Client: What does the starting design look like against this target, ubiquitinyl hydrolase 1 from Triticum, or possibly one domain of it?

Target: MFIIFLQINLQQGIHNTNEINKKFEHKNRLDKKDLVMLPVLDCDNVNNREGGRHYWVFNINLRDGRFEVLDSNRKLEDVDLMDTASTIVGAVCQLWRKHYPKQSIEHFQIIDIDVPKQISK

Starting antibody Fv: VH: QVQLVQSGAEVKKPGASVKVSCKASGYFFMTGKIHWVRQAPGQGLEWMGRIILIFNHAKYAPRLQDRVTMTRDTSTSTVYMELSSLRSEDTAVYYCARQFGNKIDYWGQGTTVTVSS VL: DVVMTQSPLSLPVTLGQPASISCKSSQSLQLSEDISLLNWFQQRPGQSPRRLIYEASNRDSGVPDRFSGSGSGTDFTLKISRVEAEDVGVYYCMQNIKYPYTFGQGTRLEIK

Predicted structure:
């Protein structure tokens, strides 16, 4: 398992900064991992970044050949989650094409993974 | 290498429908979004909507929502935009454009639709 | 809907001179403190649109460095430091913070 903490860039489709490329570069051998995990931070309100914040996870599951969305509050029928997840797929695929051109992930399907809903009581 | 090729020009009467195709090549079709933008003669650009290909999910501009449908055919790597109940003000060049990541980077050549009585 | 207003609508410029195009939005385009979701497109005569600038100030790949974007919030500017003959066309700003995405009216750049 390999964790990449660059979620604000990737969730906006940004893929070509030096920082992002360093995380995907070939010497990190992401193509040999079972799972690459990208924690994502969403804000509930685009104009209020300090309001409700929500973490979810985007995975590149190389063992099973799929992208995975793990959100305790939403499923992939949520349009905002669909938009963000598809944007991350595009950015990740561009980075993967650049750094791991022999092992494409562009054919991977995307699913949501059931996670327990943790409501503070 | 990435290419979006649209269907040919159409002439329609008011009240008819038109279906414009956009065939993608040079990349894996399912990894992105296709936007549709139109341009009336001598006018600016108007966003019509987009389809998220991996989810087969479309969102439309509210002014067109009752008349526009966007679909995909994965076996031919083609997106379709259908506009019904045509009016003279729908006369325009219709463009498809690919979004991949945060980038709307490749545009089709445009399809001229003329609505005249 | 977010209304995008460009000025001027017509911009005659002498070759080699600077050009400046203003775009104002009816709502804030800030996604975050550092990121405005404002794009600039160029449409040369008879061609499809081409993106020049994304996120207010980032040049797209292959765009000459004489093009620069600036601004935040609701006020944005596209500048061309030295206009060349190939720059003739119509320039559009576009917001992608809220659906429906909306364009400015366009600014027609001409060589005088």
């Amino acid at each position: 398992m390999f964790i990449i903490f660059l979620q604000i860039n990737l969730q906006q489709g940004i893929h070509n900064t030096n920082e992002i490329n360093k995380k995907f570069e070939h010497k990190n051998r992401l193509d040999k991992k079972d799972l690459v995990m990208l924690p994502v931070l969403d804000c509930d309100n685009v104009n209020n970044r300090e309001g409700g914040r929500h973490y979810w996870v985007f995975n590149i599951n190389l063992r099973d050949g799929r992208f995975e969305v793990l959100d305790s509050n939403r499923k992939l029928e949520d349009v905002d989650l669909m938009d963000t997840a598809s944007t991350i797929v595009g950015a990740v695929c561009q980075l993967w094409r650049k750094h791991y051109p022999k092992q494409s992930i562009e054919h991977f399907q995307i699913i949501d993974i059931d996670v327990p809903k943790q409501i503070s009581k | 290498q990435v290419q979006l090729v649209q269907s040919g020009a159409e002439v329609k009467k008011p009240g008819a429908s038109v279906k414009v195709s956009c065939k993608a090549s040079g990349y894996f079709f399912m990894t992105g979004k296709i936007h549709w933008v139109r341009q009336a003669p001598g006018q600016g650009l108007e966003w019509m909507g987009r389809i998220i290909l991996i989810f087969n999910h479309a969102k439309y501009a509210p002014r067109l929502q009752d008349r526009v449908t966007m679909t995909r055919d994965t076996s031919t790597s083609t997106v379709y935009m259908e506009l019904s109940s045509l009016r003279s003000e729908d006369t325009a060049v219709y463009y498809c454009a690919r979004q991949f990541g945060n980038k709307i980077d490749y545009w089709g050549q445009g399809t001229t639709v003329t609505v005249s009585s | 809907d977010v209304v995008m207003t460009q000025s001027p609508l017509s911009l005659p410029v002498t070759l080699g001179q600077p050009a400046s195009i203003s775009c104002k939005s009816s709502q804030s385009l800030q996604l975050s403190e550092d990121i405005s979701l404002l794009n600039w497109f160029q449409q040369r005569p008879g061609q499809s649109p081409r993106r020049l600038i994304y996120e207010a100030s980032n040049r797209d790949s292959g765009v000459p460095d004489r093009f620069s974007g600036s601004g935040s919030g609701t006020d944005f500017t596209l500048k061309i430091s030295r206009v060349e003959a190939e720059d003739v066309g119509v320039y559009y700003c576009m917001q992608n913070i809220k659906y429906p995405y909306t364009f400015g009216q366009g600014t027609r750049l001409e060589i005088k």

Consultant: All structures and outcomes here are computed, and none rests on an experiment. Numbering runs sequentially along the heavy chain (HC) and light chain (LC).

The antibody sits across a target helix. HC Lys33 and Arg50 form salt bridges with target Asp83, and LC Tyr99 hydrogen-bonds to it. HC Ile52, Ile54, Phe55 and His57 cover a hydrophobic target patch of Leu76, Val79, Met82 and Ile110. The third HC loop reaches target Gly13 and Gln94, while the first lies against target Glu106 and His107.

Client: What happens with HC K33T and G101I?

Consultant: HC Lys33 pairs with target Asp83 and hydrogen-bonds to Thr87, while HC Gly101 only grazes the helix and target Gly13. The candidate is computed to be strongly unfavorable, with no reliable placement on the target. Losing the salt bridge is a plausible cause, though the added isoleucine could contribute.

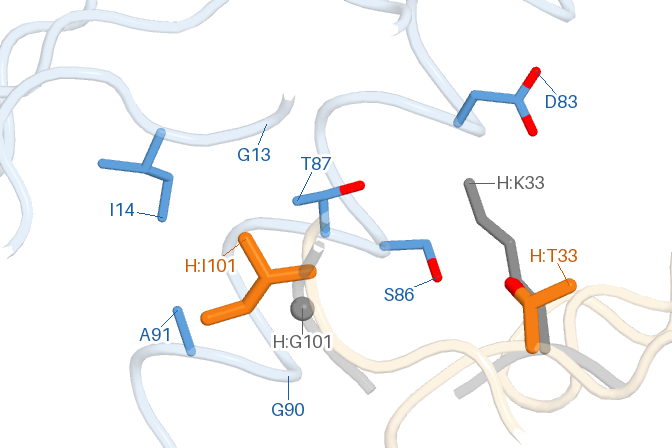
HC K33T and G101I near target Asp83, Thr87 and Ala91, with old side chains gray, new ones orange and target residues blue. Only one of the repeated predictions is pictured each time, with dashes for its possible hydrogen bonds; the description keeps to bonds found in a majority of the models.

Client: How about HC T31I?

Consultant: HC Thr31 rests against target Glu106. The mutation is computed to be neutral, so the start remains the running best. Isoleucine reaches target Cys93, but HC Phe100 loses that contact and its backbone hydrogen bond to target Gln94, so gain and loss may cancel.

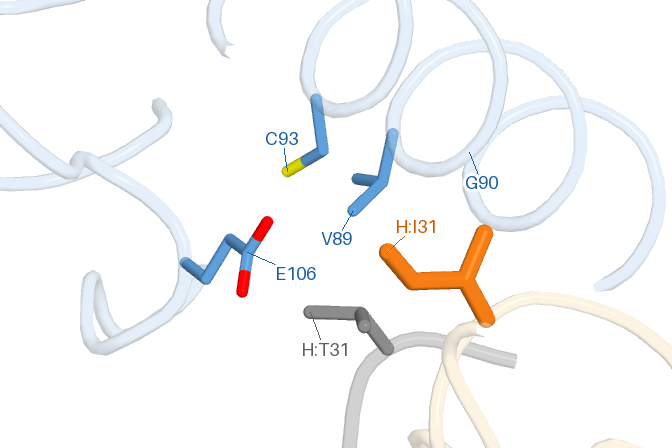
HC T31I beside target Val89, Gly90, Cys93 and Glu106.

Client: And HC N102K with LC I35Y?

Consultant: HC Asn102 lies against target Gly13, their backbones hydrogen-bonded, and LC Ile35 has no consistent partner. Together the mutations are computed to be unfavorable, and no dependable pose emerges. A long, charged lysine might disturb that close backbone approach, but this candidate cannot separate the two changes.

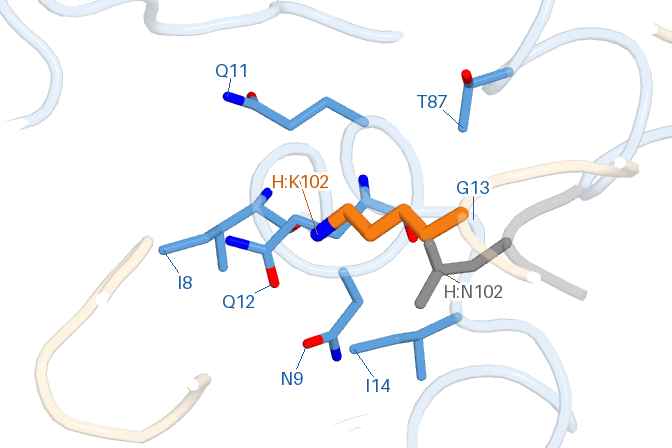
HC N102K, overlaid on the earlier design's pose, near target Gln12, Gly13 and Ile14.

Client: What do HC F55W and LC Y99K do?

Consultant: HC Phe55 covers target Leu76, Met82 and Ile110, and LC Tyr99 both touches and hydrogen-bonds to target Asp83. This pair is computed to be highly unfavorable, leaving the pose uncertain. Tryptophan may be too bulky for the patch, or lysine may crowd positive charge beside HC Lys33 and Arg50.

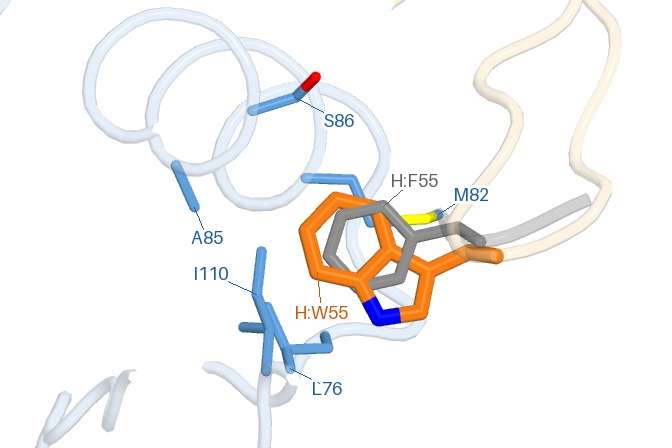
HC F55W among target Leu76, Met82, Ala85 and Ile110.

Client: What about HC G101V with LC I35Y?

Consultant: HC Gly101 skims target Gly13, Thr87, Gly90, Ala91 and Gln94, while LC Ile35 holds nothing steadily. The candidate is computed to be favorable and becomes the running best. In a shifted pose, HC Val101 meets target Ala91, and LC Tyr35 lies against target His15, hydrogen-bonding to its backbone. HC Lys33 gains a hydrogen bond to the backbone of target Asp83 and HC Phe55 reaches target Ala85, although HC Phe28, Thr31 and Phe100 lose contacts. Valine plausibly fills space that glycine leaves empty, but either mutation could be responsible.

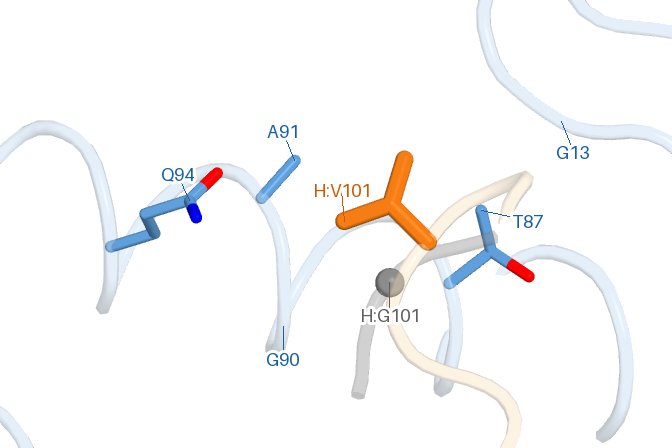
HC G101V facing target Gly13, Gly90, Ala91 and Gln94.

Client: From there, how do HC K33H and F55V fare?

Consultant: HC Lys33 holds target Asp83 and Thr87, and HC Phe55 spans the hydrophobic patch. The result is computed to be strongly unfavorable, with no trustworthy pose. Histidine is shorter than lysine and mostly uncharged, and valine covers less than a phenyl ring, so both contacts may suffer.

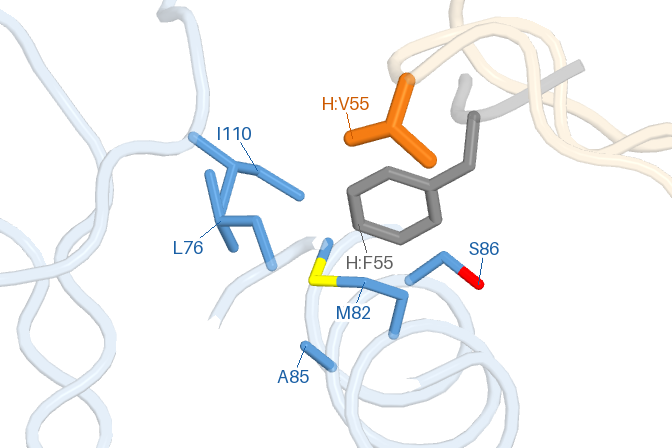
HC F55V beside target Leu76, Met82, Ala85 and Ile110.

Client: And HC F100S with LC L31A?

Consultant: HC Phe100 touches target Gly90 and Gln94, and LC Leu31 now touches target Asn9 and His15. The change is computed to be neutral and is not kept. Both smaller residues merely brush the target. LC Tyr35 trades target His15 for Gln12, LC Leu37 reaches target Gln11, and HC Asn102 hydrogen-bonds to the backbone of target Ile14. These rearrangements may compensate for the lost bulk.

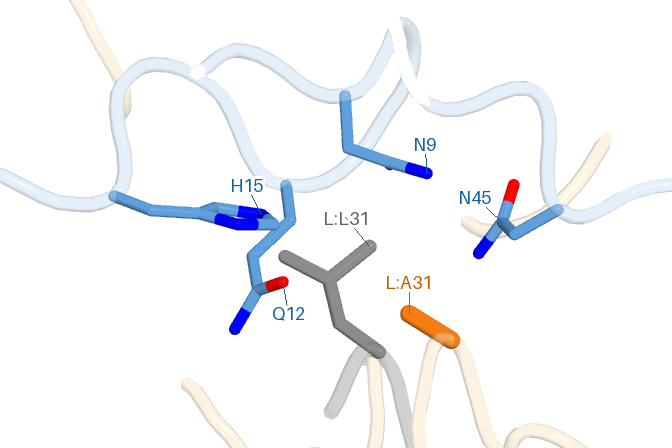
LC L31A near target Asn9, Gln12, His15 and Asn45.

Client: What comes of HC F28Y and F100L?

Consultant: HC Phe28 leans on target Glu106, and HC Phe100 on target Gly90 and Gln94. This candidate is computed to be favorable, so both mutations join the running best. HC Tyr28 contacts target His107 as well as Glu106, and HC Leu100 keeps target Gln94. LC Tyr99 settles against target Asp83, while LC Tyr35 loses its hydrogen bond. A ring with a hydroxyl may suit the polar target loop, though its share of the gain is not isolated.

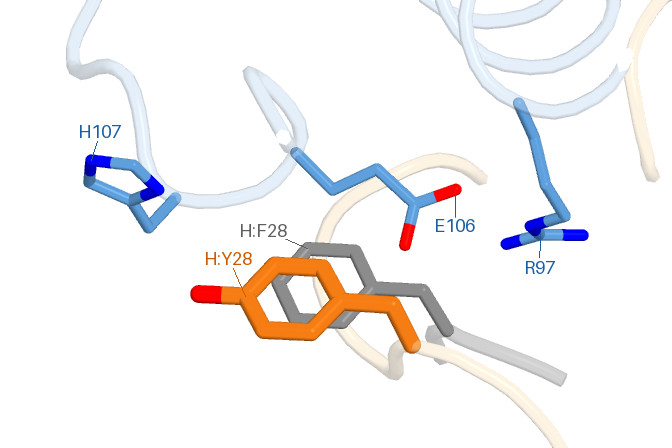
HC F28Y beside target Arg97, Glu106 and His107.

Client: Suppose HC Y28F is combined with HC T31S?

Consultant: HC Tyr28 touches target Glu106 and His107, and HC Thr31 now sits against target Cys93. The combination is computed to be unfavorable. Phenylalanine keeps only Glu106, and serine leaves Cys93 for faint contact with target Ser86 and Gly90. Each substitution trims the loop's contact surface, which probably accounts for the decline.

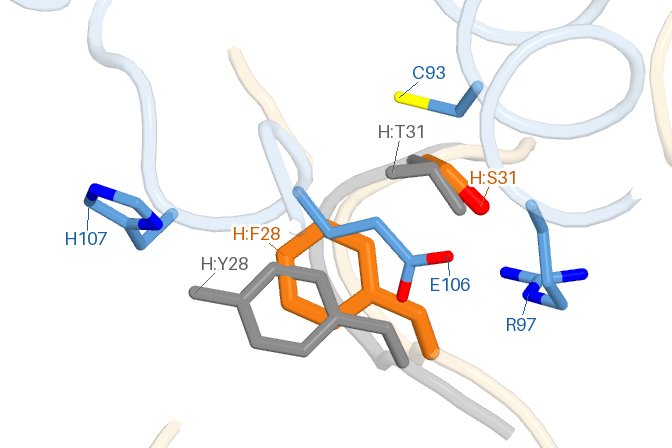
HC Y28F and T31S near target Cys93, Arg97, Glu106 and His107.

Client: How does HC V101Y compare?

Consultant: HC Val101 nestles among target Gly13, Gly90 and Ala91. Tyrosine there is computed to be strongly unfavorable. It retains only Ala91, and the pose shifts, bringing LC Leu31 against target Val46. The space between these small target residues seems to fit valine but not a large ring.

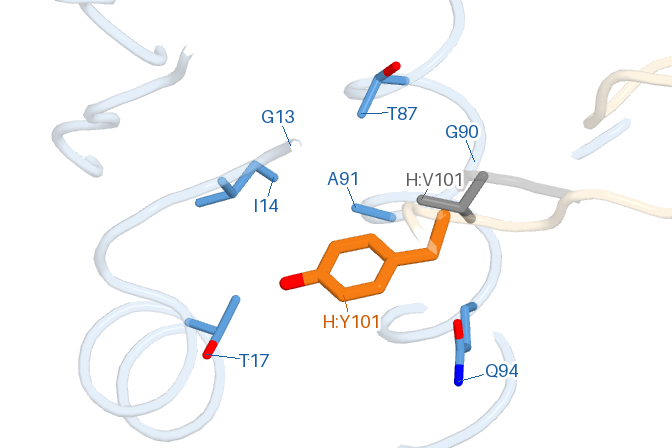
HC V101Y among target Gly13, Ile14, Gly90 and Ala91.

Client: What about LC Y35H?

Consultant: In the running best, LC Tyr35 just grazes target Gln12. The swap is computed to be neutral, and tyrosine stays. Histidine touches and hydrogen-bonds to target His15, but an exposed hydrogen bond may gain little over bonding with water.

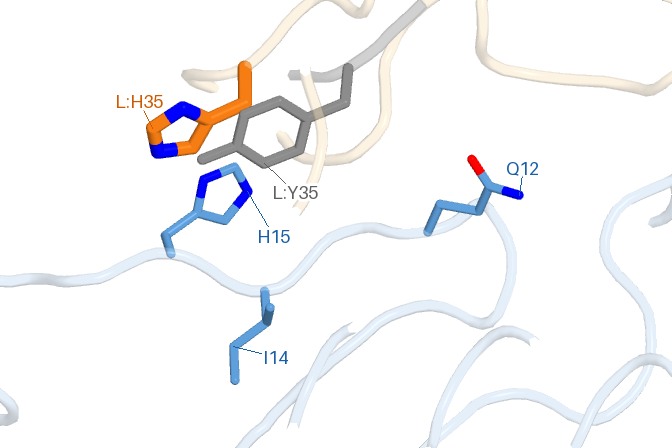
LC Y35H beside target Gln12, Ile14 and His15.

Client: And HC T31I on this background?

Consultant: HC Thr31 contacts target Cys93. Here the mutation is computed to be favorable and is carried forward. Isoleucine touches the same cysteine, while HC Ile54 loses target Val89, so the contacts alone do not explain the gain. Perhaps a more hydrophobic side chain suits Cys93, and the benefit shows now because, unlike in the starting design, HC position 100 gives up nothing in exchange.

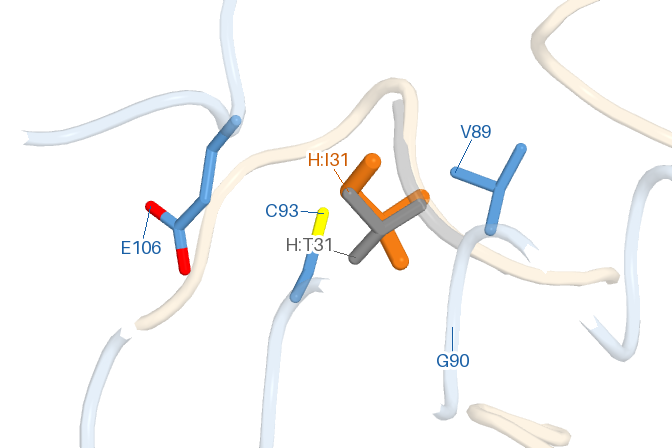
HC T31I near target Val89, Gly90, Cys93 and Glu106.

Client: What does the reversal LC Y35I do?

Consultant: LC Tyr35 now rests on target Ile14. Restoring isoleucine is computed to be neutral, leaving the running best unchanged. It makes only glancing contact with target Gln12, while HC Leu100 picks up target Gly90. Tyrosine looks dispensable, which suggests that HC G101V supplies most of their earlier joint gain.

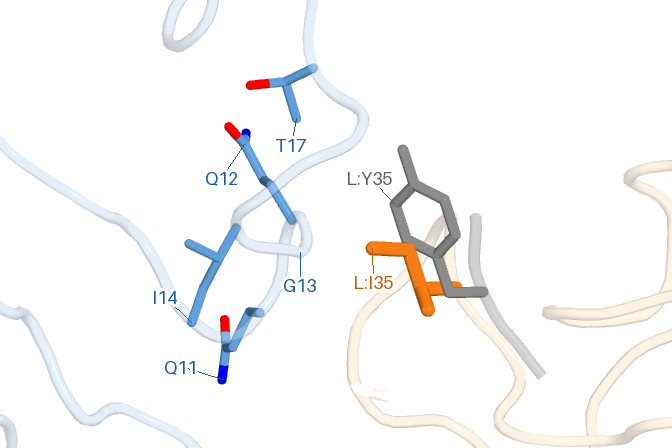
LC Y35I near target Gln11, Gln12, Gly13 and Ile14.

Client: How about HC Y28Q with LC E55F?

Consultant: HC Tyr28 lies against target Glu106 and His107, and LC Glu55 hardly reaches target Ile14. The pair is computed to be unfavorable. Glutamine keeps only Glu106, and phenylalanine meets target Gln12. New contacts form with target Asn9, Ile14 and Val46, but LC Tyr99 no longer presses against target Asp83. Losing His107 echoes the HC Y28F candidate and may matter, though both have a second mutation.

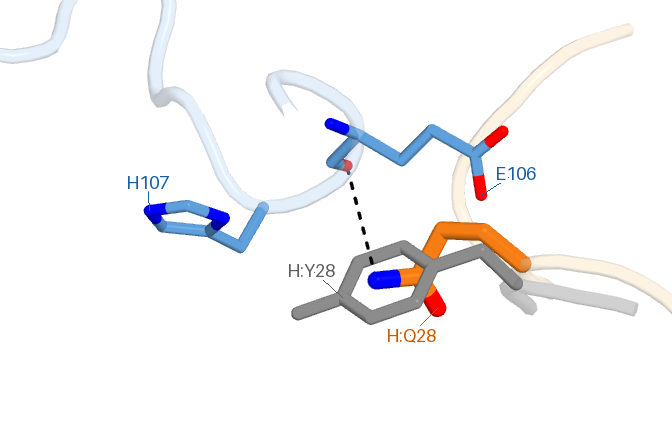
HC Y28Q beside target Glu106 and His107.

Client: And HC K33Y with I52Q?

Consultant: HC Lys33 forms its salt bridge with target Asp83, and HC Ile52 touches target Met82 and Asp83. This candidate is computed to be highly unfavorable, with no convincing placement. Tyrosine removes the positive charge and glutamine puts a polar group beside methionine, either of which could undermine the interface.

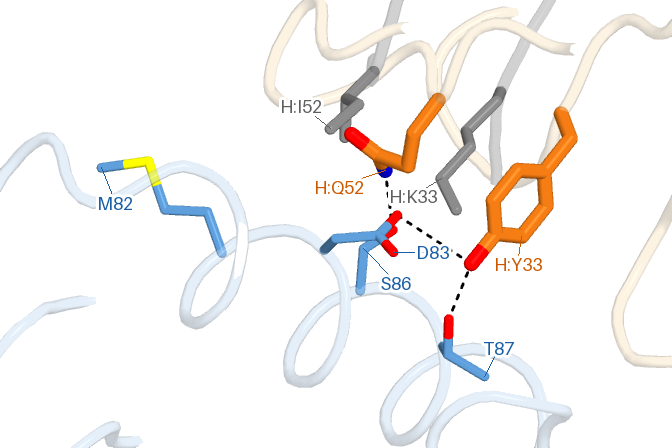
HC K33Y and I52Q near target Met82, Asp83, Ser86 and Thr87.

Client: Which design comes out best overall?

Consultant: The one carrying HC F28Y, T31I, F100L and G101V with LC I35Y. It is computed to be far more favorable than the start, and its interface is predicted with confidence.

Its sequence: VH: QVQLVQSGAEVKKPGASVKVSCKASGYYFMIGKIHWVRQAPGQGLEWMGRIILIFNHAKYAPRLQDRVTMTRDTSTSTVYMELSSLRSEDTAVYYCARQLVNKIDYWGQGTTVTVSS VL: DVVMTQSPLSLPVTLGQPASISCKSSQSLQLSEDYSLLNWFQQRPGQSPRRLIYEASNRDSGVPDRFSGSGSGTDFTLKISRVEAEDVGVYYCMQNIKYPYTFGQGTRLEIK

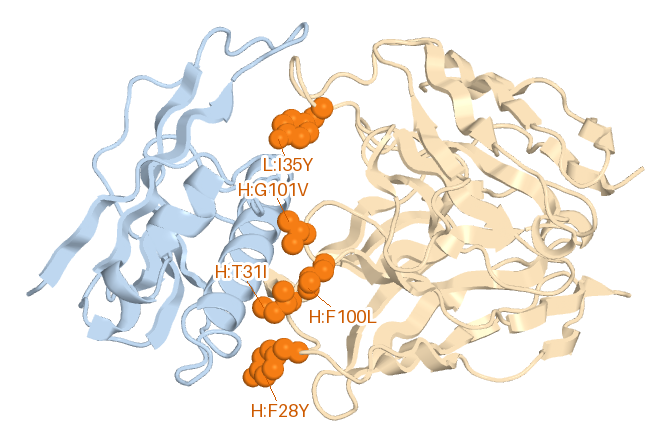
The whole final complex, with the target pale blue, the binder pale orange and side chains that differ from the start as orange spheres.

Client: So what does this target want from a binder?

Consultant: The predictions favor positive charge and hydrogen bonding around target Asp83, from HC Lys33, HC Arg50 and LC Tyr99, next to hydrophobic cover around target Met82, from HC Ile52 and Phe55. Every candidate replacing HC Lys33 or Phe55 is computed to be strongly unfavorable, though always with another mutation, and the case for HC Arg50 rests on contacts alone.

Around that core, they favor a compact hydrophobic residue like valine at HC 101, isoleucine at HC 31 against target Cys93 once the other mutations are present, and probably tyrosine at HC 28 against target Glu106 and His107. LC 35 accepts varied side chains, and HC 100 and LC 31 also appear tolerant. The predictions argue against a large ring at HC 101, and against disturbing the charge pairing at target Asp83 or the fit over the neighboring hydrophobic patch.